The starting design is an 84-residue minibinder against a PRC-barrel domain containing protein from Halobacteria.

Target sequence: MPELTEDDVANAVVDGEGNRIGIVADVEDGTAYVDPADDLAGPLKTKLDWGADTKDTYPLRNDAIADVTDDEVRLRDEYVGH

Starting binder sequence: QPNFNLPAMPIRRIVFIVIYRIAQIEWNPSVEREHEKLIKEIIDYVKSRSKKEKEEFKKIALKRIEKKGEKIKERFKEYLKELN

The predicted pose of the binder on its target:
């Protein structure tokens, strides 16, 4: 599992197809808290267990992450908006 | 919505709040006015701090933006000029 640090703040979060779905707003204890795109698809929100609550940010499970680069947190292939 | 108590925050955390706000503006320009206002409030707070605190803020900011995209680096550097 790639480890997240504060250096990942402000990097894009991309889904399994490379679409940008949010931005890392904070990292605490290795967990990214994501500010989702306004138009994030409902099926992807469901797969990520991001509820209907009006939260500012949502924790990204580390098991959903395929790769962490200098620019992006990339989700595993099954995390897509369809 | 930001949850700020700036005097209670470590300087490193304040730097990351600014970086994140800049990234939001670059990705979604429609929220620029809102995030710019918050950034300016943060910069005004830092301007009111001691010389030592302002230098620490600049040092941390320059280190943390090193690997970010050029637009983030350029924009944060413009804010840092206000601290001189």
């Amino acid at each position: 599992m790639p480890e997240l640090t504060e250096d990942d703040v402000a990097n894009a979060v991309v889904d399994g197809e490379g679409n940008r779905i949010g931005i890392v707003a904070d990292v605490e204890d290795g967990t990214a808290y994501v500010d989702p795109a306004d138009d994030l698809a409902g099926p992807l929100k469901t797969k990520l267990d991001w509820g209907a609550d009006t939260k500012d940010t949502y924790p990204l499970r580390n098991d959903a992450i395929a790769d962490v680069t200098d620019d992006e947190v990339r989700l595993r292939d099954e995390y897509v908006g369809h | 919505q930001p949850n700020f108590n700036l005097p209670a925050m470590p300087i490193r955390r304040i730097v990351f709040i600014v970086i994140y706000r800049i990234a939001q503006i670059e990705w979604n320009p429609s929220v620029e006015r809102e995030h710019e206002k918050l950034i300016k409030e943060i910069i005004d707070y830092v301007k009111s701090r001691s010389k030592k605190e302002k230098e620490e803020f600049k040092k941390i900011a320059l280190k943390r933006i090193e690997k970010k995209g050029e637009k983030i680096k350029e924009r944060f550097k413009e804010y840092l000029k206000e601290l001189n």

All structures and outcomes here are computed predictions, and binding has not been measured.

The binder lays its first helix across the target. At one end, binder R12 and R13 form salt bridges with target E6 and D26, respectively. In the middle, binder F16, Y20, A23 and Q24 cover a nonpolar patch of target V9, A10, I23 and A25, with Y20 and Q24 also hydrogen bonding to target D35. Binder W27 lies farther along, against target R20, G22, I23 and A37. Outside this helix, binder R64 pairs with target D7, and binder K68 hydrogen bonds to the target nearby.

## Mutant 1: I19L

Predicted affinity is higher with I19L than in the starting design. On the binder's first helix, isoleucine only grazes target A10, whereas leucine rests against it. Moving the side chain's branch outward probably improves the fit to alanine's methyl group. This mutant becomes the running best.

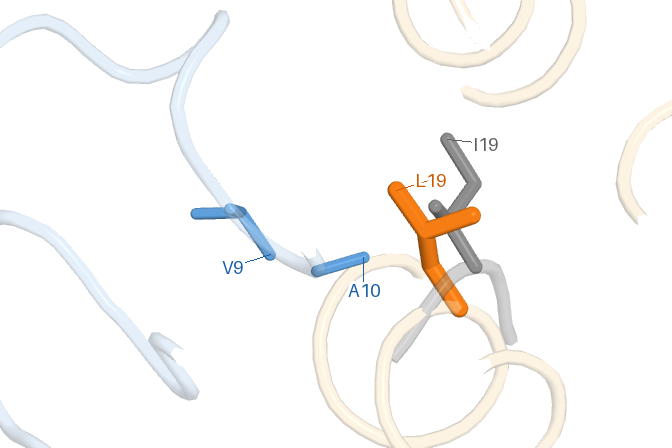
Binder mutation I19L beside target V9 and A10, with the old side chain in gray, the new one in orange and target residues in blue. Here and below, any dashes link polar atoms that lie close in one sampled model; the text counts only contacts that most of the models share.

## Mutant 2: W27L

W27L leaves predicted affinity about the same. Leucine keeps tryptophan's contacts with target R20, G22 and I23 but loses A37, suggesting that the large ring is dispensable. The running best retains W27.

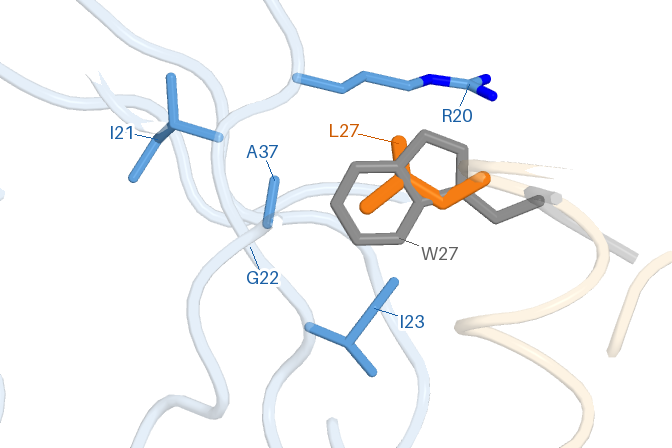
Binder mutation W27L near target R20, G22, I23 and A37.

## Mutant 3: R13A

With R13A, predicted affinity decreases. Arginine reaches from the first helix to form a salt bridge with target D26, on a strand, while alanine makes no lasting contact. Losing that charge pair is the likely cost, and R13 stays.

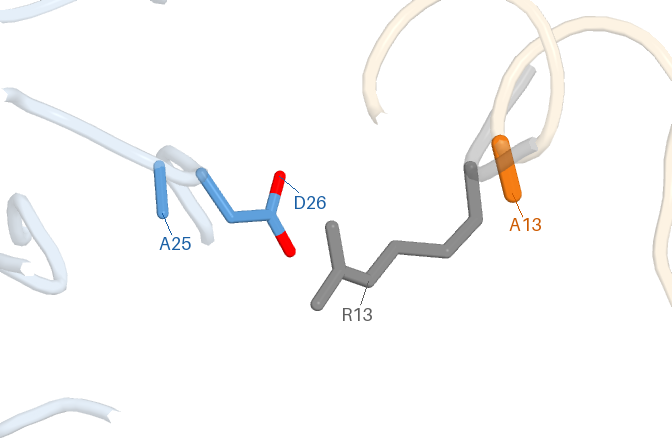
Binder mutation R13A beside target A25 and D26.

## Mutant 4: K68L

K68L lowers predicted affinity. From a binder loop, lysine donates hydrogen bonds to target N11 and the backbone of target D7 and V9. Leucine's side chain has no donor and merely brushes N11. New contacts elsewhere, including a salt bridge from binder R12 to target D7, apparently fail to compensate, and the mutation is dropped.

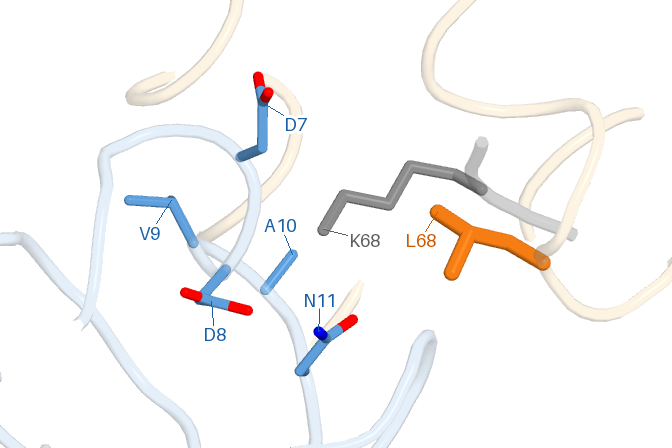
Binder mutation K68L alongside target D7 through N11.

## Mutant 5: F16N

Predicted affinity increases greatly with F16N. Phenylalanine lies against target E6 and V9; asparagine keeps the V9 contact and adds a hydrogen bond to target D26. Binder R12 also gains a salt bridge to D26. A small polar amide plausibly suits this acidic edge of the nonpolar patch better than an aromatic ring does. F16N joins I19L in the running best.

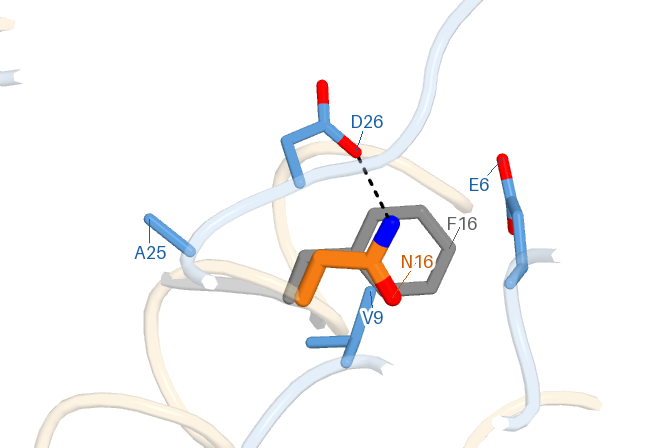
Binder mutation F16N among target E6, V9, A25 and D26.

## Mutant 6: K68R

The K68R mutant has lower predicted affinity than the running best. Arginine preserves the positive charge and the hydrogen bonds to the backbone of target D7 and V9, but loses the one to target N11. Charge alone seems insufficient, and lysine's compact tip may fit these acceptors better. K68 is retained.

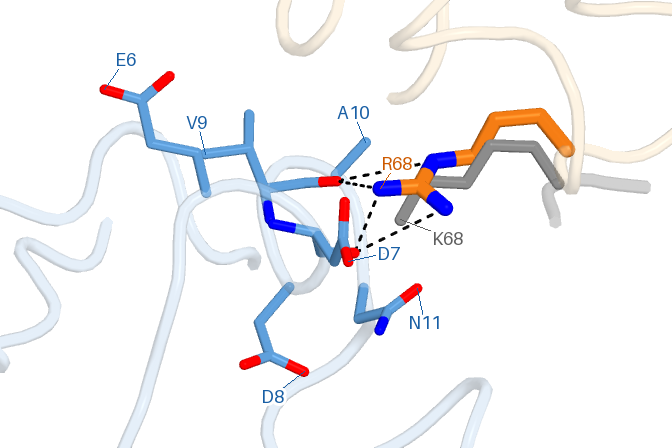
Binder mutation K68R near target D7, V9 and N11.

## Mutant 7: R13N

Predicted affinity decreases with R13N, so it is not kept. Asparagine makes only glancing contact with target D26 and E28, and both the R13 and R12 salt bridges from the binder to D26 disappear. Taken with R13A, this suggests that the position needs arginine's reach, its charge or both.

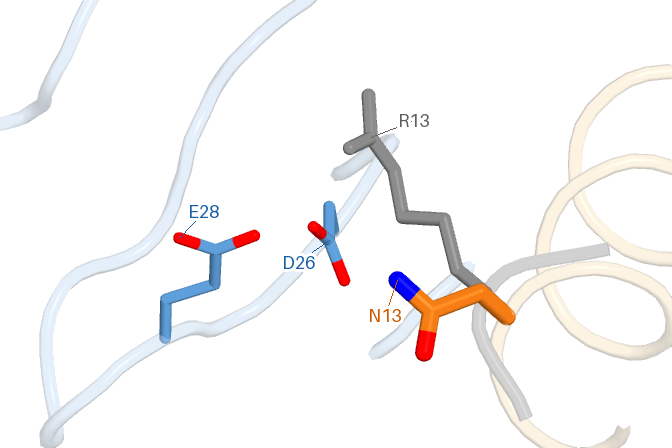
Binder mutation R13N beside target D26 and E28.

## Mutant 8: N16W

N16W makes predicted affinity far lower. Tryptophan sits against target E6 and V9, as phenylalanine does, and gives up asparagine's hydrogen bond to target D26. Binder R12 loses its salt bridge to D26 too. An aromatic ring again appears poorly suited to this spot, and N16 stays.

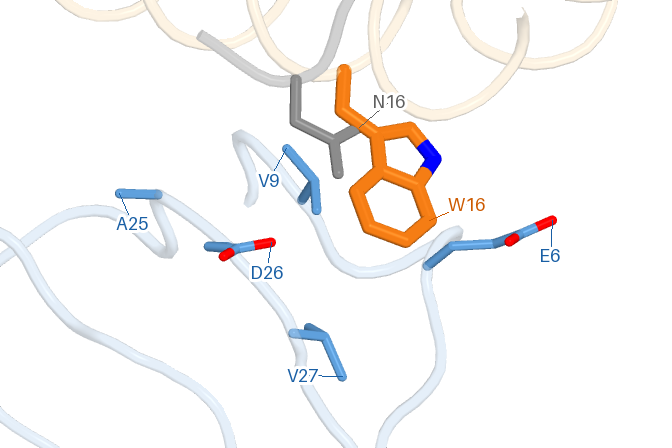
Binder mutation N16W among target E6, V9, A25, D26 and V27.

## Mutant 9: A23M

With A23M, predicted affinity decreases sharply. Alanine on the first helix sits against target A10, but the mutant cannot be placed reliably on the target, so contacts cannot explain the result. The running best keeps A23.

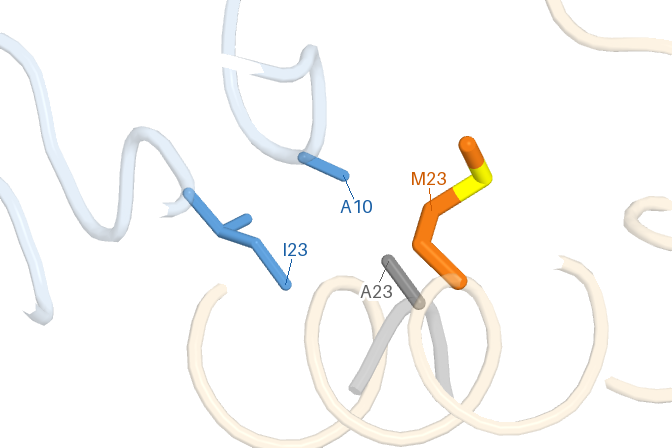
Binder mutation A23M with target A10 and I23.

## Mutant 10: R12G

Predicted affinity is essentially unchanged by R12G. Arginine forms salt bridges with target E6, D26 and E28, while glycine has no persistent contact. Those bridges may contribute little, or a new hydrogen bond from binder N16 to target E6 may offset their loss. The mutation is not carried forward.

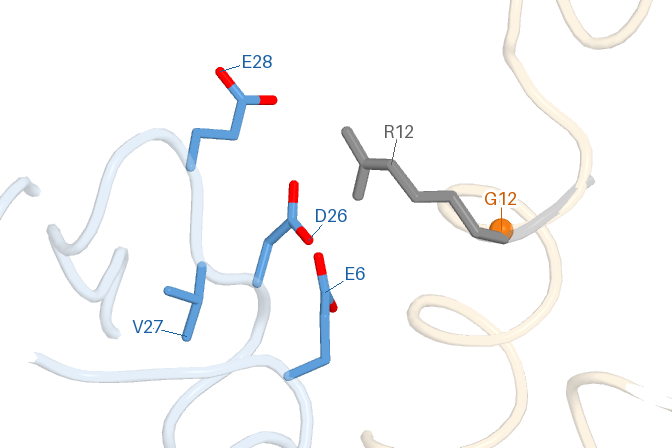
Binder mutation R12G near target E6, D26 and E28.

## Mutant 11: Q24N

Q24N has little effect on predicted affinity. Both amides touch target I23 and hydrogen bond to target D35, so the shorter side chain seems to do the same job from the first helix. Q24 remains.

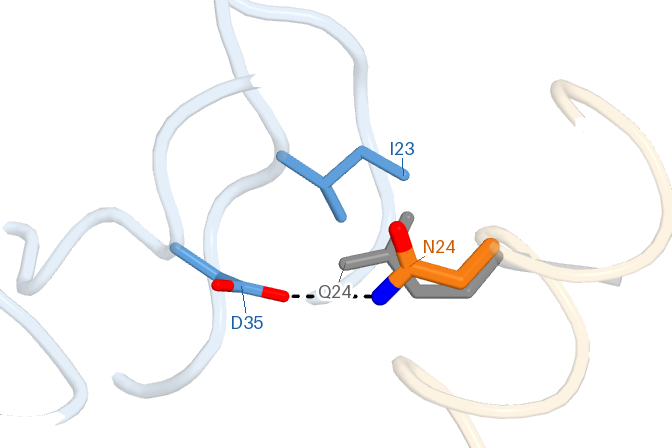
Binder mutation Q24N beside target I23 and D35.

## Mutant 12: Y20M

Predicted affinity holds about level with Y20M. Tyrosine lies against target A25 and D35, whereas methionine contacts I23 and A25. The added nonpolar contact may be balanced by losses elsewhere, including binder A23's contact with target A10 and binder Q24's hydrogen bond to target D35. The running best is unchanged.

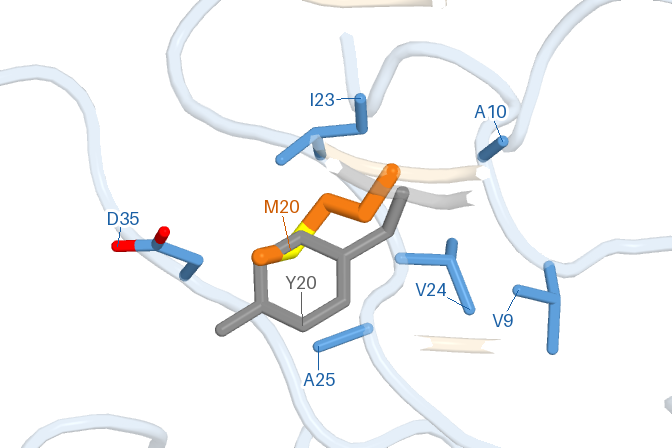
Binder mutation Y20M with target A10, I23, A25 and D35.

## Mutant 13: W27E

The W27E mutant roughly matches the running best in predicted affinity. Tryptophan contacts target R20, G22 and I23; glutamate touches only R20, with no salt bridge despite their opposite charges. As with W27L, this end of the interface appears tolerant, and W27 stays.

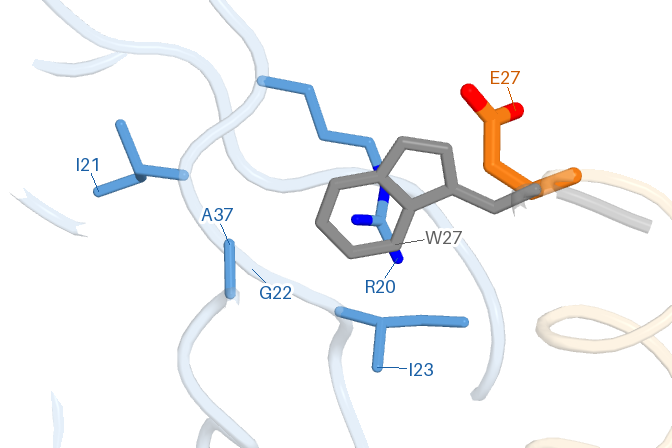
Binder mutation W27E near target R20, G22 and I23.

## Mutant 14: R12H

R12H brings no appreciable change in predicted affinity and is not kept. Histidine touches and hydrogen bonds to target E6, replacing arginine's salt bridges to E6, D26 and E28. Binder N16 again gains a hydrogen bond to E6. Like glycine, histidine suggests that these bridges are replaceable.

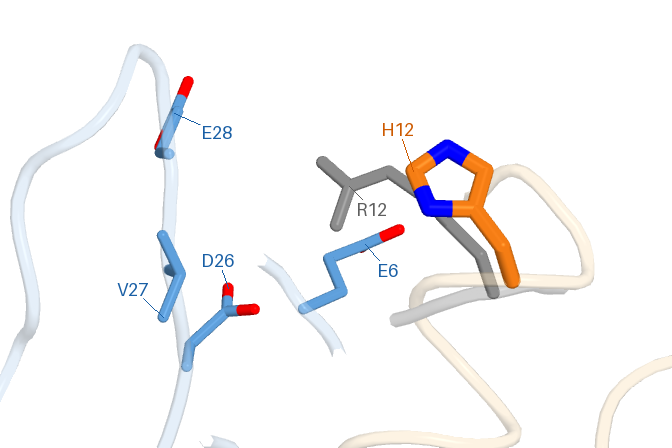
Binder mutation R12H beside target E6, D26 and E28.

## Mutant 15: Y20V

With Y20V, predicted affinity increases. Valine gives up tyrosine's contact with target D35 and nestles among target A10, I23 and A25. Elsewhere, binder N16 gains a hydrogen bond to target E6, and binder A23 loses close contact with A10. A compact, branched side chain probably fits these strand residues better than tyrosine or methionine, neither of which engages A10. Y20V is added to the running best.

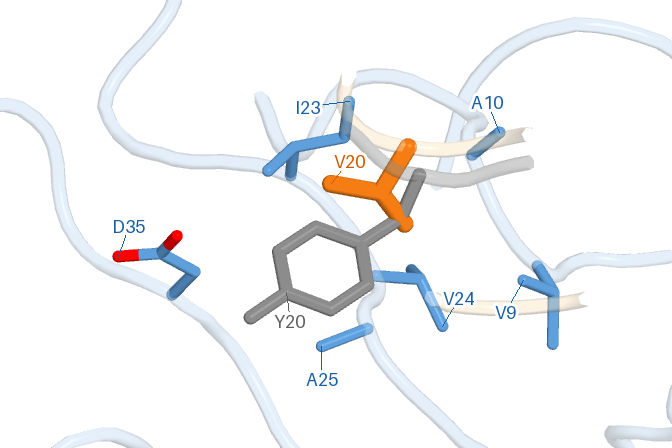
Binder mutation Y20V with target A10, I23, A25 and D35.

## Mutant 16: A23E

Predicted affinity stays about the same with A23E. Alanine now only skims target A10 and I23, and glutamate makes fuller contact with both, to no evident benefit. A larger residue can therefore fit, though this mutant carries V20 and the A23M mutant carries Y20, which limits the comparison. A23 is retained.

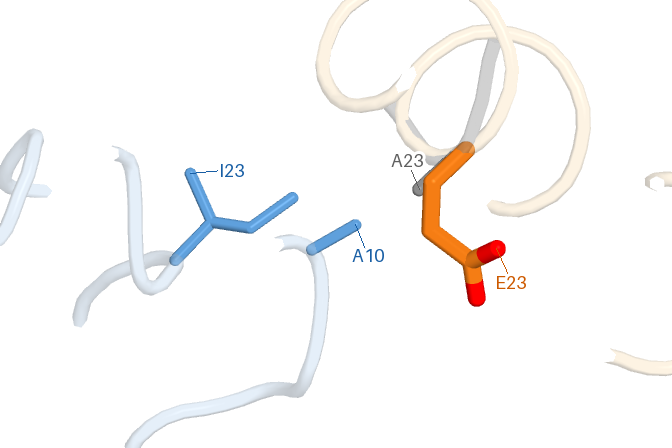
Binder mutation A23E beside target A10 and I23.

## Mutant 17: N16W

Made this time alongside V20, N16W gives far lower predicted affinity. Tryptophan presses against target E6, V9 and D26 but lacks asparagine's hydrogen bonds to E6 and D26. Binder R12 also loses its bridges to target D26 and E28, and binder V20 its contact with target I23. The ring likely covers acidic groups without satisfying them, and the mutation is dropped.

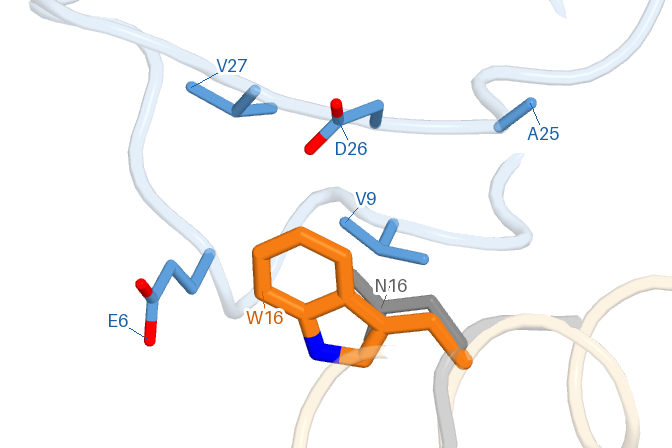
Binder mutation N16W with target E6, V9, A25, D26 and V27.

## The final design and what the target favors

The overall best is mutant 15, which combines F16N, I19L and Y20V. Its predicted affinity is far higher than the starting design's, and its interface is modelled with confidence.

Final binder sequence: QPNFNLPAMPIRRIVNIVLVRIAQIEWNPSVEREHEKLIKEIIDYVKSRSKKEKEEFKKIALKRIEKKGEKIKERFKEYLKELN

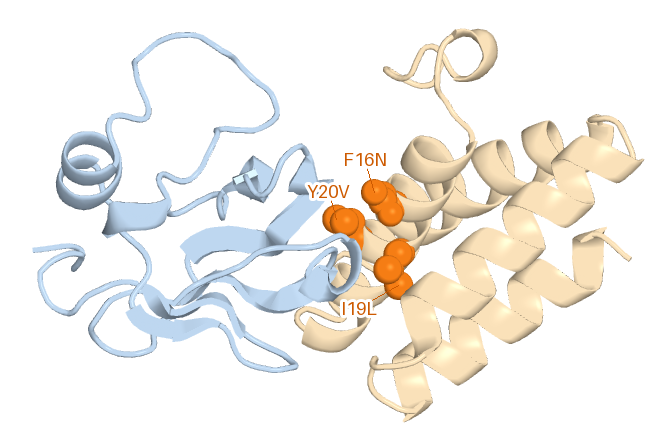
The whole final complex, with the target in pale blue, the binder in pale orange and side chains that differ from the start as orange spheres.

The predictions favor a helix that brings aliphatic side chains to the target's nonpolar patch and polar ones to its acidic rim. For the patch, they prefer leucine at binder position 19, against target A10, and valine at 20, against target A10, I23 and A25. At the rim, the largest predicted gain comes from asparagine at binder position 16, which hydrogen bonds to target E6 and D26 in the final design. They also favor keeping binder R13 for its salt bridge to target D26, and binder K68 for its hydrogen bonds to target N11 and the backbone of D7 and V9.

Binder positions 12, 24 and 27 tolerate the replacements tried, so a visible contact need not be an important one. The choices to avoid, by predicted affinity, are aromatic rings at binder position 16, alanine or asparagine at 13, leucine or even arginine at 68, and methionine at 23, at least alongside binder Y20.